# Side-chain preferences of a minibinder against RsfS

The target is the ribosomal silencing factor RsfS from Alphaproteobacteria, a protein that keeps the two ribosomal subunits from joining. The site addressed here spans several of its strands, the neighboring loops and a helical stretch toward the C-terminus.

Target sequence: MPERTLELILAVLDEDKAEDTITIDLRGKTSMADYLVVTTGRSARQVGAMSDHVARRLRDLGIHVGNPEGYPQCDWVLVDSGDVIVHLFRPEVRAFYCIEKMWGVEPPASLKTLTDGFDGGPAQ

The starting design is a helical minibinder of 89 residues: SEEELIELLFDLLEIYKDLYENGGFKSAKKVFKAFKLFAFLFKEQYGDIVSKEVFKEVVEEMIEFLKEKDPEFSKQLEELKKWVEELLN

Co-folded model of the target and the binder:
Amino acid sequence: MPERTLELILAVLDEDKAEDTITIDLRGKTSMADYLVVTTGRSARQVGAMSDHVARRLRDLGIHVGNPEGYPQCDWVLVDSGDVIVHLFRPEVRAFYCIEKMWGVEPPASLKTLTDGFDGGPAQ
Amino acid sequence: SEEELIELLFDLLEIYKDLYENGGFKSAKKVFKAFKLFAFLFKEQYGDIVSKEVFKEVVEEMIEFLKEKDPEFSKQLEELKKWVEELLN
Repeated sequence: MPERTLELILAVLDEDKAEDTITIDLRGKTSMADYLVVTTGRSARQVGAMSDHVARRLRDLGIHVGNPEGYPQCDWVLVDSGDVIVHLFRPEVRAFYCIEKMWGVEPPASLKTLTDGFDGGPAQ
Repeated sequence: SEEELIELLFDLLEIYKDLYENGGFKSAKKVFKAFKLFAFLFKEQYGDIVSKEVFKEVVEEMIEFLKEKDPEFSKQLEELKKWVEELLN
């Protein structure tokens, strides 16, 4: 079931401390996938590690996952499980391309402040 | 504005070309699948603003790019033409 696949993916991303995760519901809009997940790792190393973890956990449940795309650079990695497509980004890459705008969703506030403030504002 | 959205669409095209050339995307089929989904979502969001002729131009340019870079991609040409027509309808 695509919802079970989605829940597993989101759990793995949360365990691995992915940031700014967005899920787009595609059901009833296209047959290409049921869900699109967009998320961020702090570095290329974390992006690659999260991608490996997601793919492995899905395969352990018998879910077919093609080879991830975007290695070894890991600036932008694609994991395609059929029902759920996952895009993992480094933060600089995600902010540079304004990817959420192209998919009709609002960018995370953290990405907006990278380009809006001359001093970057107070960070926590 | 329509002009900003057209720029974003062509920027997306260049992004996916760069992923194939430099970003470690090794499969033209997978690159195009990712591009197809994005083009569909862009059309769903902005298709009332950006003309379908612009969408067709962008999608066809991506197809031509991948045909030049991967001869195996050309084997899917008729399927791809059908998908382009479906996207525009």

All structures and effects on binding described here are computed predictions, not measurements, and may be mistaken.

In the starting model, binder helix 1 lies against target W76, Y97 and M102, and the loop that follows runs alongside target E69 and G70. Binder helix 2 reaches target L26, K29, T30, M32, M102 and W103. Each variant makes one change to the binder and is compared with the parent, the best design up to that point.

## Helix 2, its preceding loop and their surroundings

The first variant carries F42D in helix 2, where the phenylalanine rests against target M102. The change is predicted to be severely damaging, and the binder no longer has a reliable placement on the target. Aspartate probably fails because it removes a large nonpolar surface and sets a charge beside a methionine that cannot compensate for it. The starting design remains the parent.

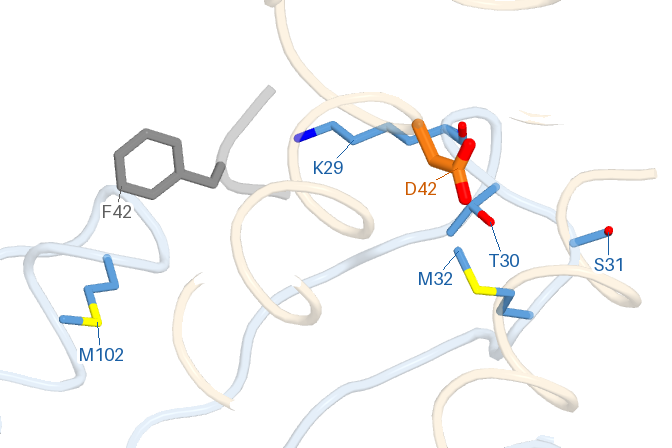
F42D, laid onto the parent's pose near target K29, T30, S31, M32 and M102, with the old side chain in gray, the new one in orange and target residues in blue. In every panel, a dashed line is a polar contact in that particular model; some don't hold up in repeat predictions, and the text doesn't count them.

G23S adds a small side chain to the loop, at a glycine that only grazes target G70 and Q73. It is predicted to be tolerated, with no clear gain, and is not kept. The serine brushes the same residues as well as target W76. Binder N22 and G24 lose their backbone hydrogen bonds to target Q73, while binder D18 gains a hydrogen bond to target Y97, so the effects may roughly cancel.

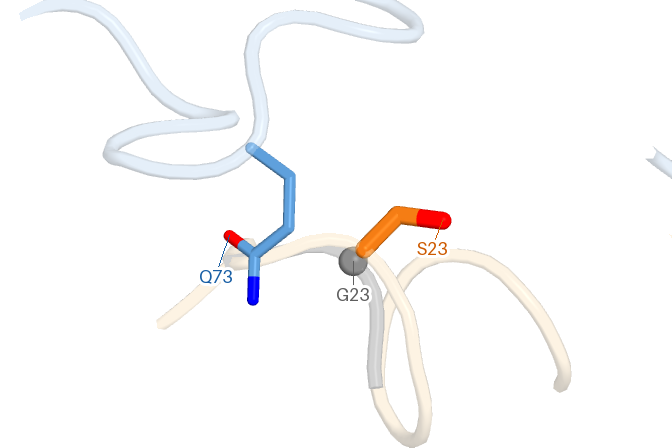
G23S shown with target Q73.

F40Y puts a hydroxyl on the helix 2 ring that lies across target K29, T30 and M32. The predicted effect is neutral, and the parent stays. Tyrosine preserves the packing and forms a hydrogen bond to the backbone of target K29. That bond may be worth little because both partners could otherwise bond to water.

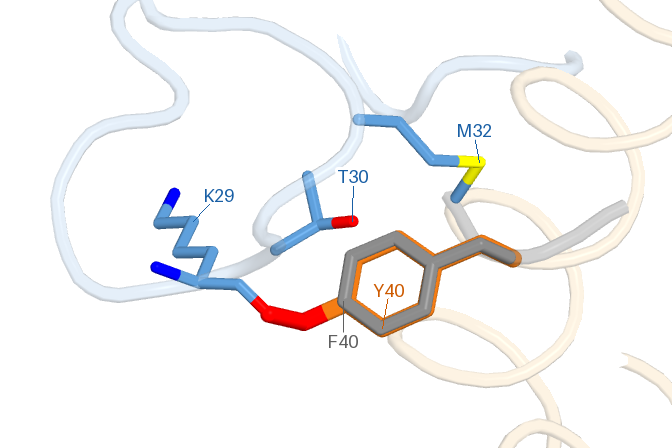
F40Y beside target K29, T30 and M32.

With F42R, the phenylalanine against target M102 becomes a long, positively charged residue. This is predicted to be highly damaging, and no dependable bound arrangement emerges. Since opposite charges fare alike here, the likely cause is the loss of hydrophobic packing, whatever the sign of the charge.

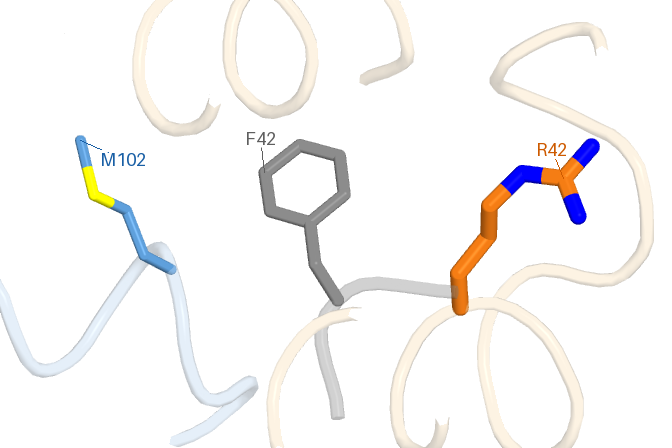
F42R, superimposed on the parent's pose, with target M102.

V58F enlarges a helix 3 residue that has no consistent contact with the target. The change is predicted to be tolerated but is not carried forward. The phenylalanine likewise makes no lasting contact, which probably explains the indifference, although binder I15 does stop packing against target W76.

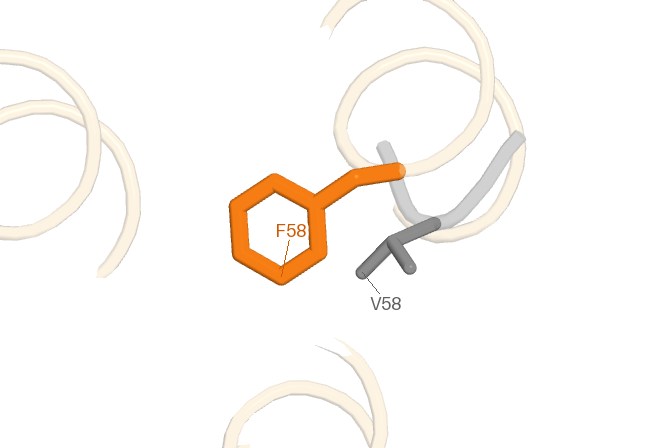
V58F, with no target residue near enough to be drawn.

F40R exchanges the ring covering target K29, T30 and M32 for arginine. The substitution is predicted to be damaging. The variant cannot be placed with confidence, so its contacts are unknown. Set beside the tyrosine result, it suggests that this target loop suits a flat aromatic surface better than a flexible, charged chain.

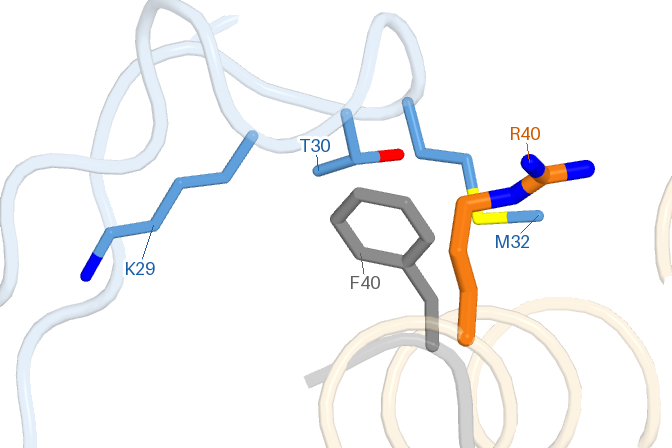
F40R with target K29, T30 and M32.

In the binder's loop, F25P replaces a ring that touches target E69, G70, W76 and L78. Proline is predicted to be severely damaging and leaves the binding geometry uncertain. It is probably too short to cover the nonpolar side chains of target W76 and L78, and its constrained backbone may also distort the loop.

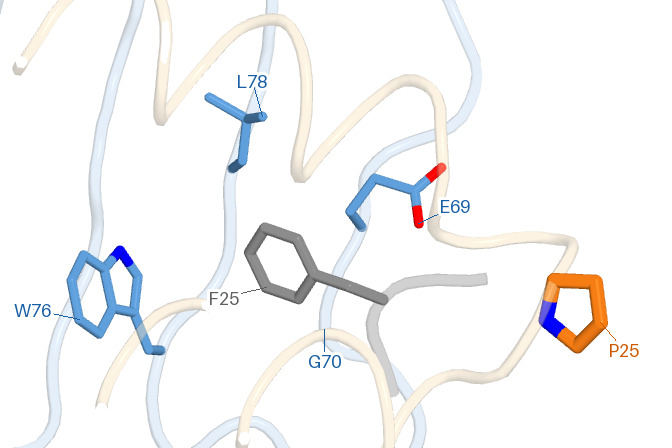
F25P, laid onto the parent's pose, with target E69, G70, W76 and L78.

L37M alters a helix 2 leucine that sits against target L26 and M32. Methionine is predicted to be tolerated, without an advantage, so leucine stays. The new side chain meets the same target residues, as might be expected when one hydrophobic residue replaces another of similar volume.

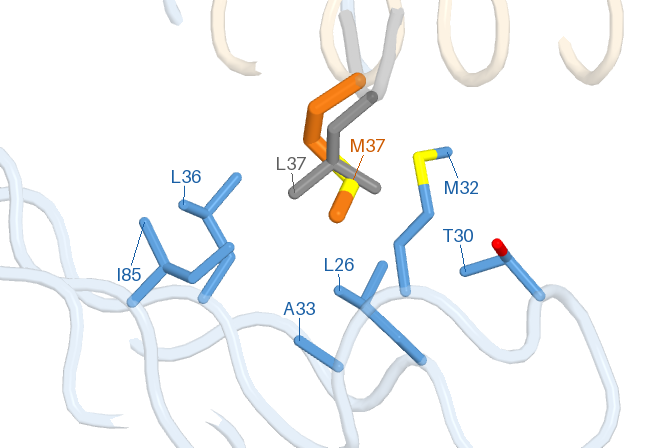
L37M among target L26, T30, M32, A33, L36 and I85.

F25K places lysine where the loop phenylalanine meets target E69, G70, W76 and L78. The change is predicted to be strongly damaging, and the modelled complex is unreliable. Lysine could in principle pair with target E69, but any such attraction apparently cannot replace a ring lying on target W76 and L78.

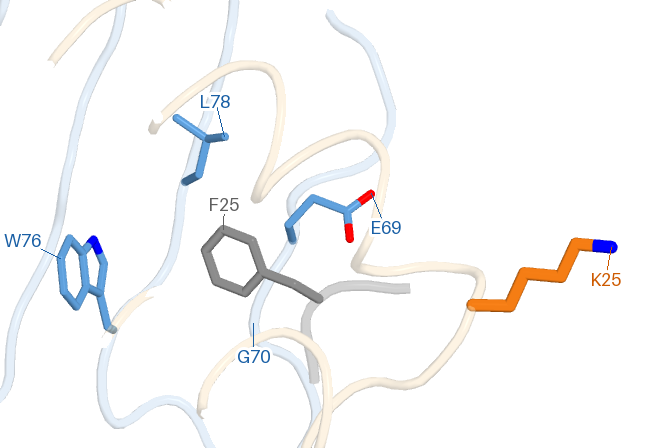
F25K, overlaid on the parent's pose, near target E69, G70, W76 and L78.

## The surfaces around target W103 and W76

F38S puts a small polar residue in place of a helix 2 phenylalanine that leans on target W103. It is predicted to be strongly advantageous, and this variant becomes the parent. Serine still touches target W103 and now forms a hydrogen bond with it. Elsewhere, binder I15 gains contact with target M102, while binder Y16 leaves target W76 and binder G24 loses its backbone bond to target Q73. One plausible reading is that the phenylalanine crowds the tryptophan, whereas serine gives it room and a polar partner.

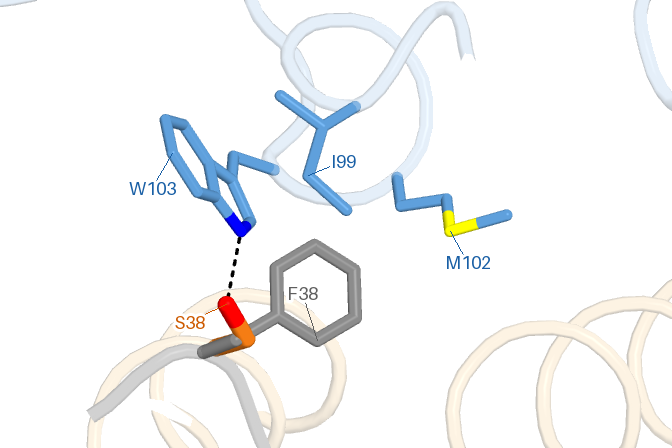
F38S with target I99, M102 and W103.

On this parent, L41Y introduces an aromatic ring at a helix 2 leucine that contacts target W103. The change is predicted to be damaging and is dropped. Tyrosine keeps that contact and also reaches target I24 and L26, but binder L37 loses its packing against target L26 and L36. The larger residue seems to win its contacts at a neighbor's expense.

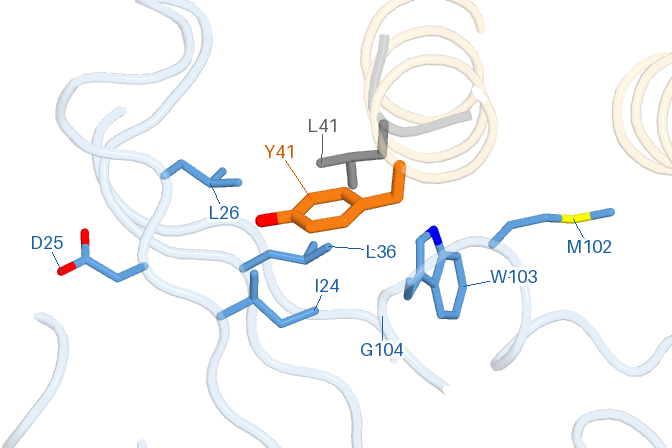
L41Y surrounded by target I24, D25, L26, L36, M102, W103 and G104.

F25K is now made in the presence of binder S38, again replacing the ring on target E69, G70, W76 and L78. It is predicted to be severely damaging here too, with no trustworthy placement of the binder. The gain at binder position 38 does not appear to reduce the need for this ring.

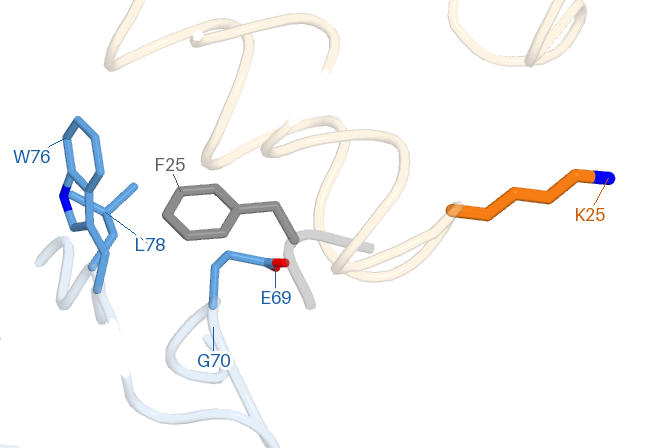
F25K, laid onto the pose of the parent carrying F38S, with target E69, G70, W76 and L78.

## Helix 2 along target L26 to M32

K36L substitutes leucine for a helix 2 lysine that lies against target M32. This change is predicted to be highly advantageous and joins F38S in the parent. Leucine packs against the same methionine, and binder W83 in helix 4 now does so too, while forming a hydrogen bond to target S31. Binder Y16 also regains target W76. Removing the charge probably gives the methionine a more fully hydrophobic surrounding and lets helix 4 settle against this target loop.

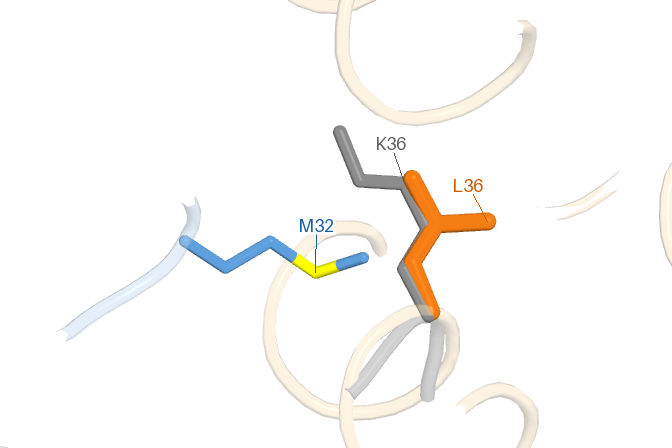
K36L next to target M32.

F40Y is made on the parent carrying S38 and L36, where the phenylalanine still covers target K29, T30 and M32. In this setting it is predicted to be strongly damaging. Tyrosine keeps the packing and bonds to the backbone of target K29, just as before. However, binder W83 loses its hydrogen bond to target S31, binder E86 its packing on target T30, and binder N22 its backbone bond to target Q73. A hydroxyl that is harmless in the starting design may get in the way once helix 4 engages the same target loop.

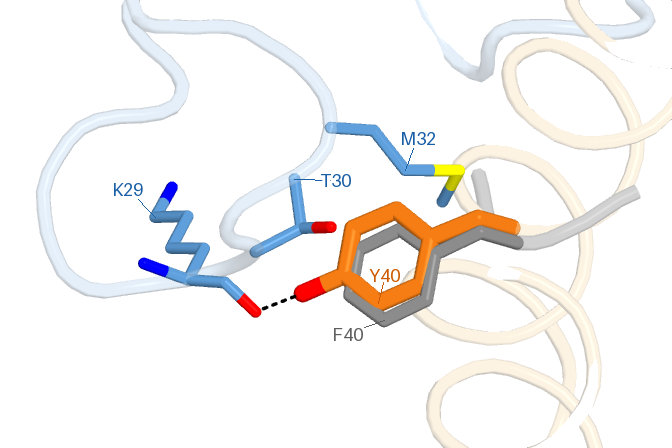
F40Y in the parent carrying F38S and K36L, with target K29, T30 and M32.

L41I moves the branch point of the binder leucine that touches target W103. Isoleucine is predicted to be damaging, and leucine is retained. The new residue keeps target W103 and adds target L26, so the contacts do not explain the result. Branching close to the backbone may suit the helix less well.

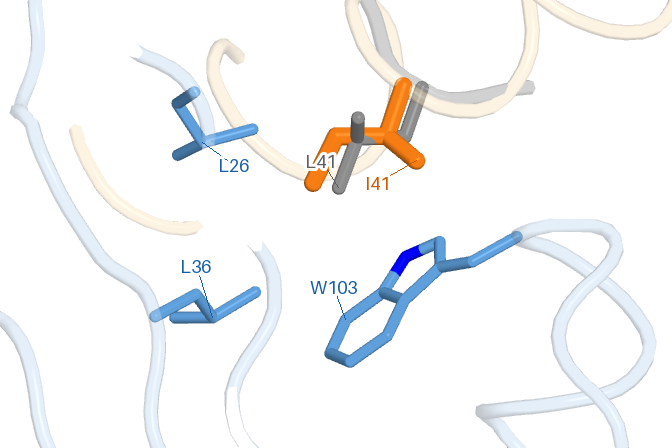
L41I with target L26, L36 and W103.

## The binder loop along target E69 and G70

F25H offers a smaller, more polar ring in place of the phenylalanine on target E69, G70, W76 and L78. The change is predicted to be highly damaging. Histidine still touches target E69, G70 and L78, but trades packing on target W76 for a hydrogen bond to its backbone. Binder K30 loses its salt bridge to target E69, and binder N22 its backbone bond to target Q73, although binder K30 and L41 gain contact with target L78 and L26, respectively. As with proline and lysine, the likely deficit is nonpolar coverage of target W76.

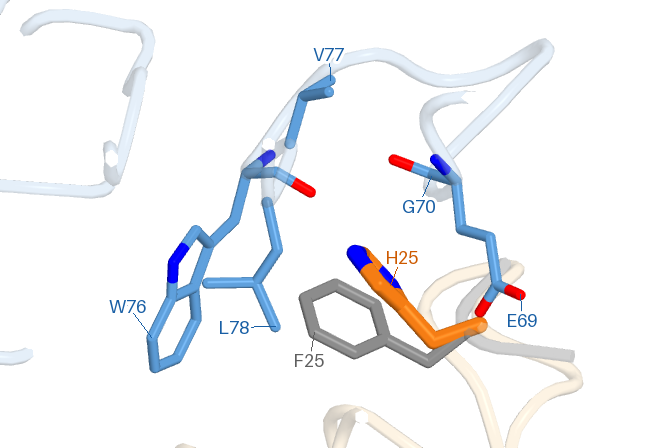
F25H with target E69, G70, W76, V77 and L78.

G24S adds a side chain to the loop glycine whose backbone forms a hydrogen bond with the backbone of target G70. Serine is predicted to be severely damaging, and the binder's position becomes uncertain, so the parent stands. Glycine may permit a backbone conformation or a close approach that serine cannot match.

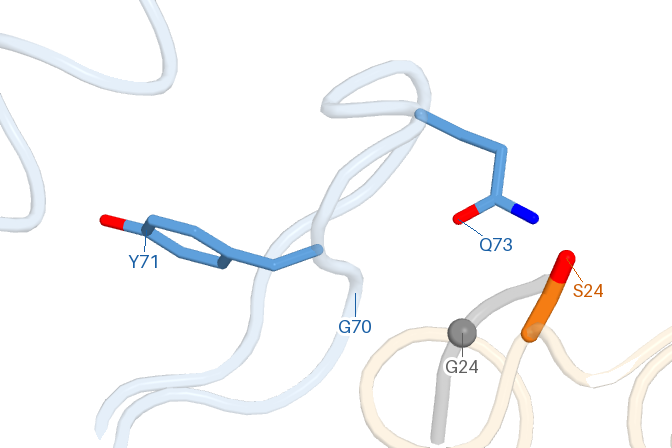
G24S, laid onto the parent's pose, with target G70, Y71 and Q73.

## The interface as a whole

The best design overall combines F38S and K36L. It is predicted to be far better than the starting design, and its interface is modelled with confidence.

Final sequence: SEEELIELLFDLLEIYKDLYENGGFKSAKKVFKAFLLSAFLFKEQYGDIVSKEVFKEVVEEMIEFLKEKDPEFSKQLEELKKWVEELLN

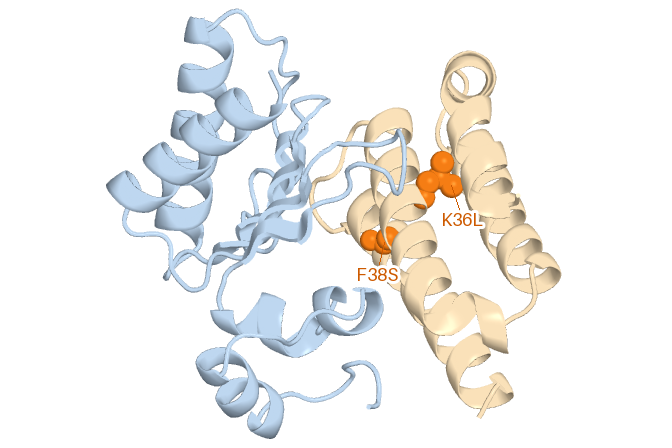
The final complex, with the target in pale blue, the binder in pale orange and the changed binder side chains, L36 and S38, as orange spheres.

The predictions favor a binder that covers the nonpolar patches of RsfS with side chains of suitable shape. In the binder's loop, they favor phenylalanine at position 25, over target W76 and L78, and glycine at position 24, against the backbone of target G70. Around target M32, they favor leucine over lysine at binder position 36, leucine or methionine at 37 and phenylalanine at 40, with binder W83 and E86 engaging the same target loop. Beside target W103, they favor a small hydrogen-bonding serine at binder position 38 and leucine at 41. Binder position 42 is best left as phenylalanine, although it has been compared only with charged residues and is not among the final model's direct contacts.

The predictions disfavor charge at binder positions 25, 40 and 42, proline or histidine at 25, serine at 24, and tyrosine or isoleucine at 41. Tyrosine at 40 is also disfavored once S38 and L36 are in place, while the changes tried at 23 and 58 make little difference. Across this site, an added hydrogen bond or contact is not in itself a sign of better predicted binding, particularly when it comes at the cost of neighboring interactions.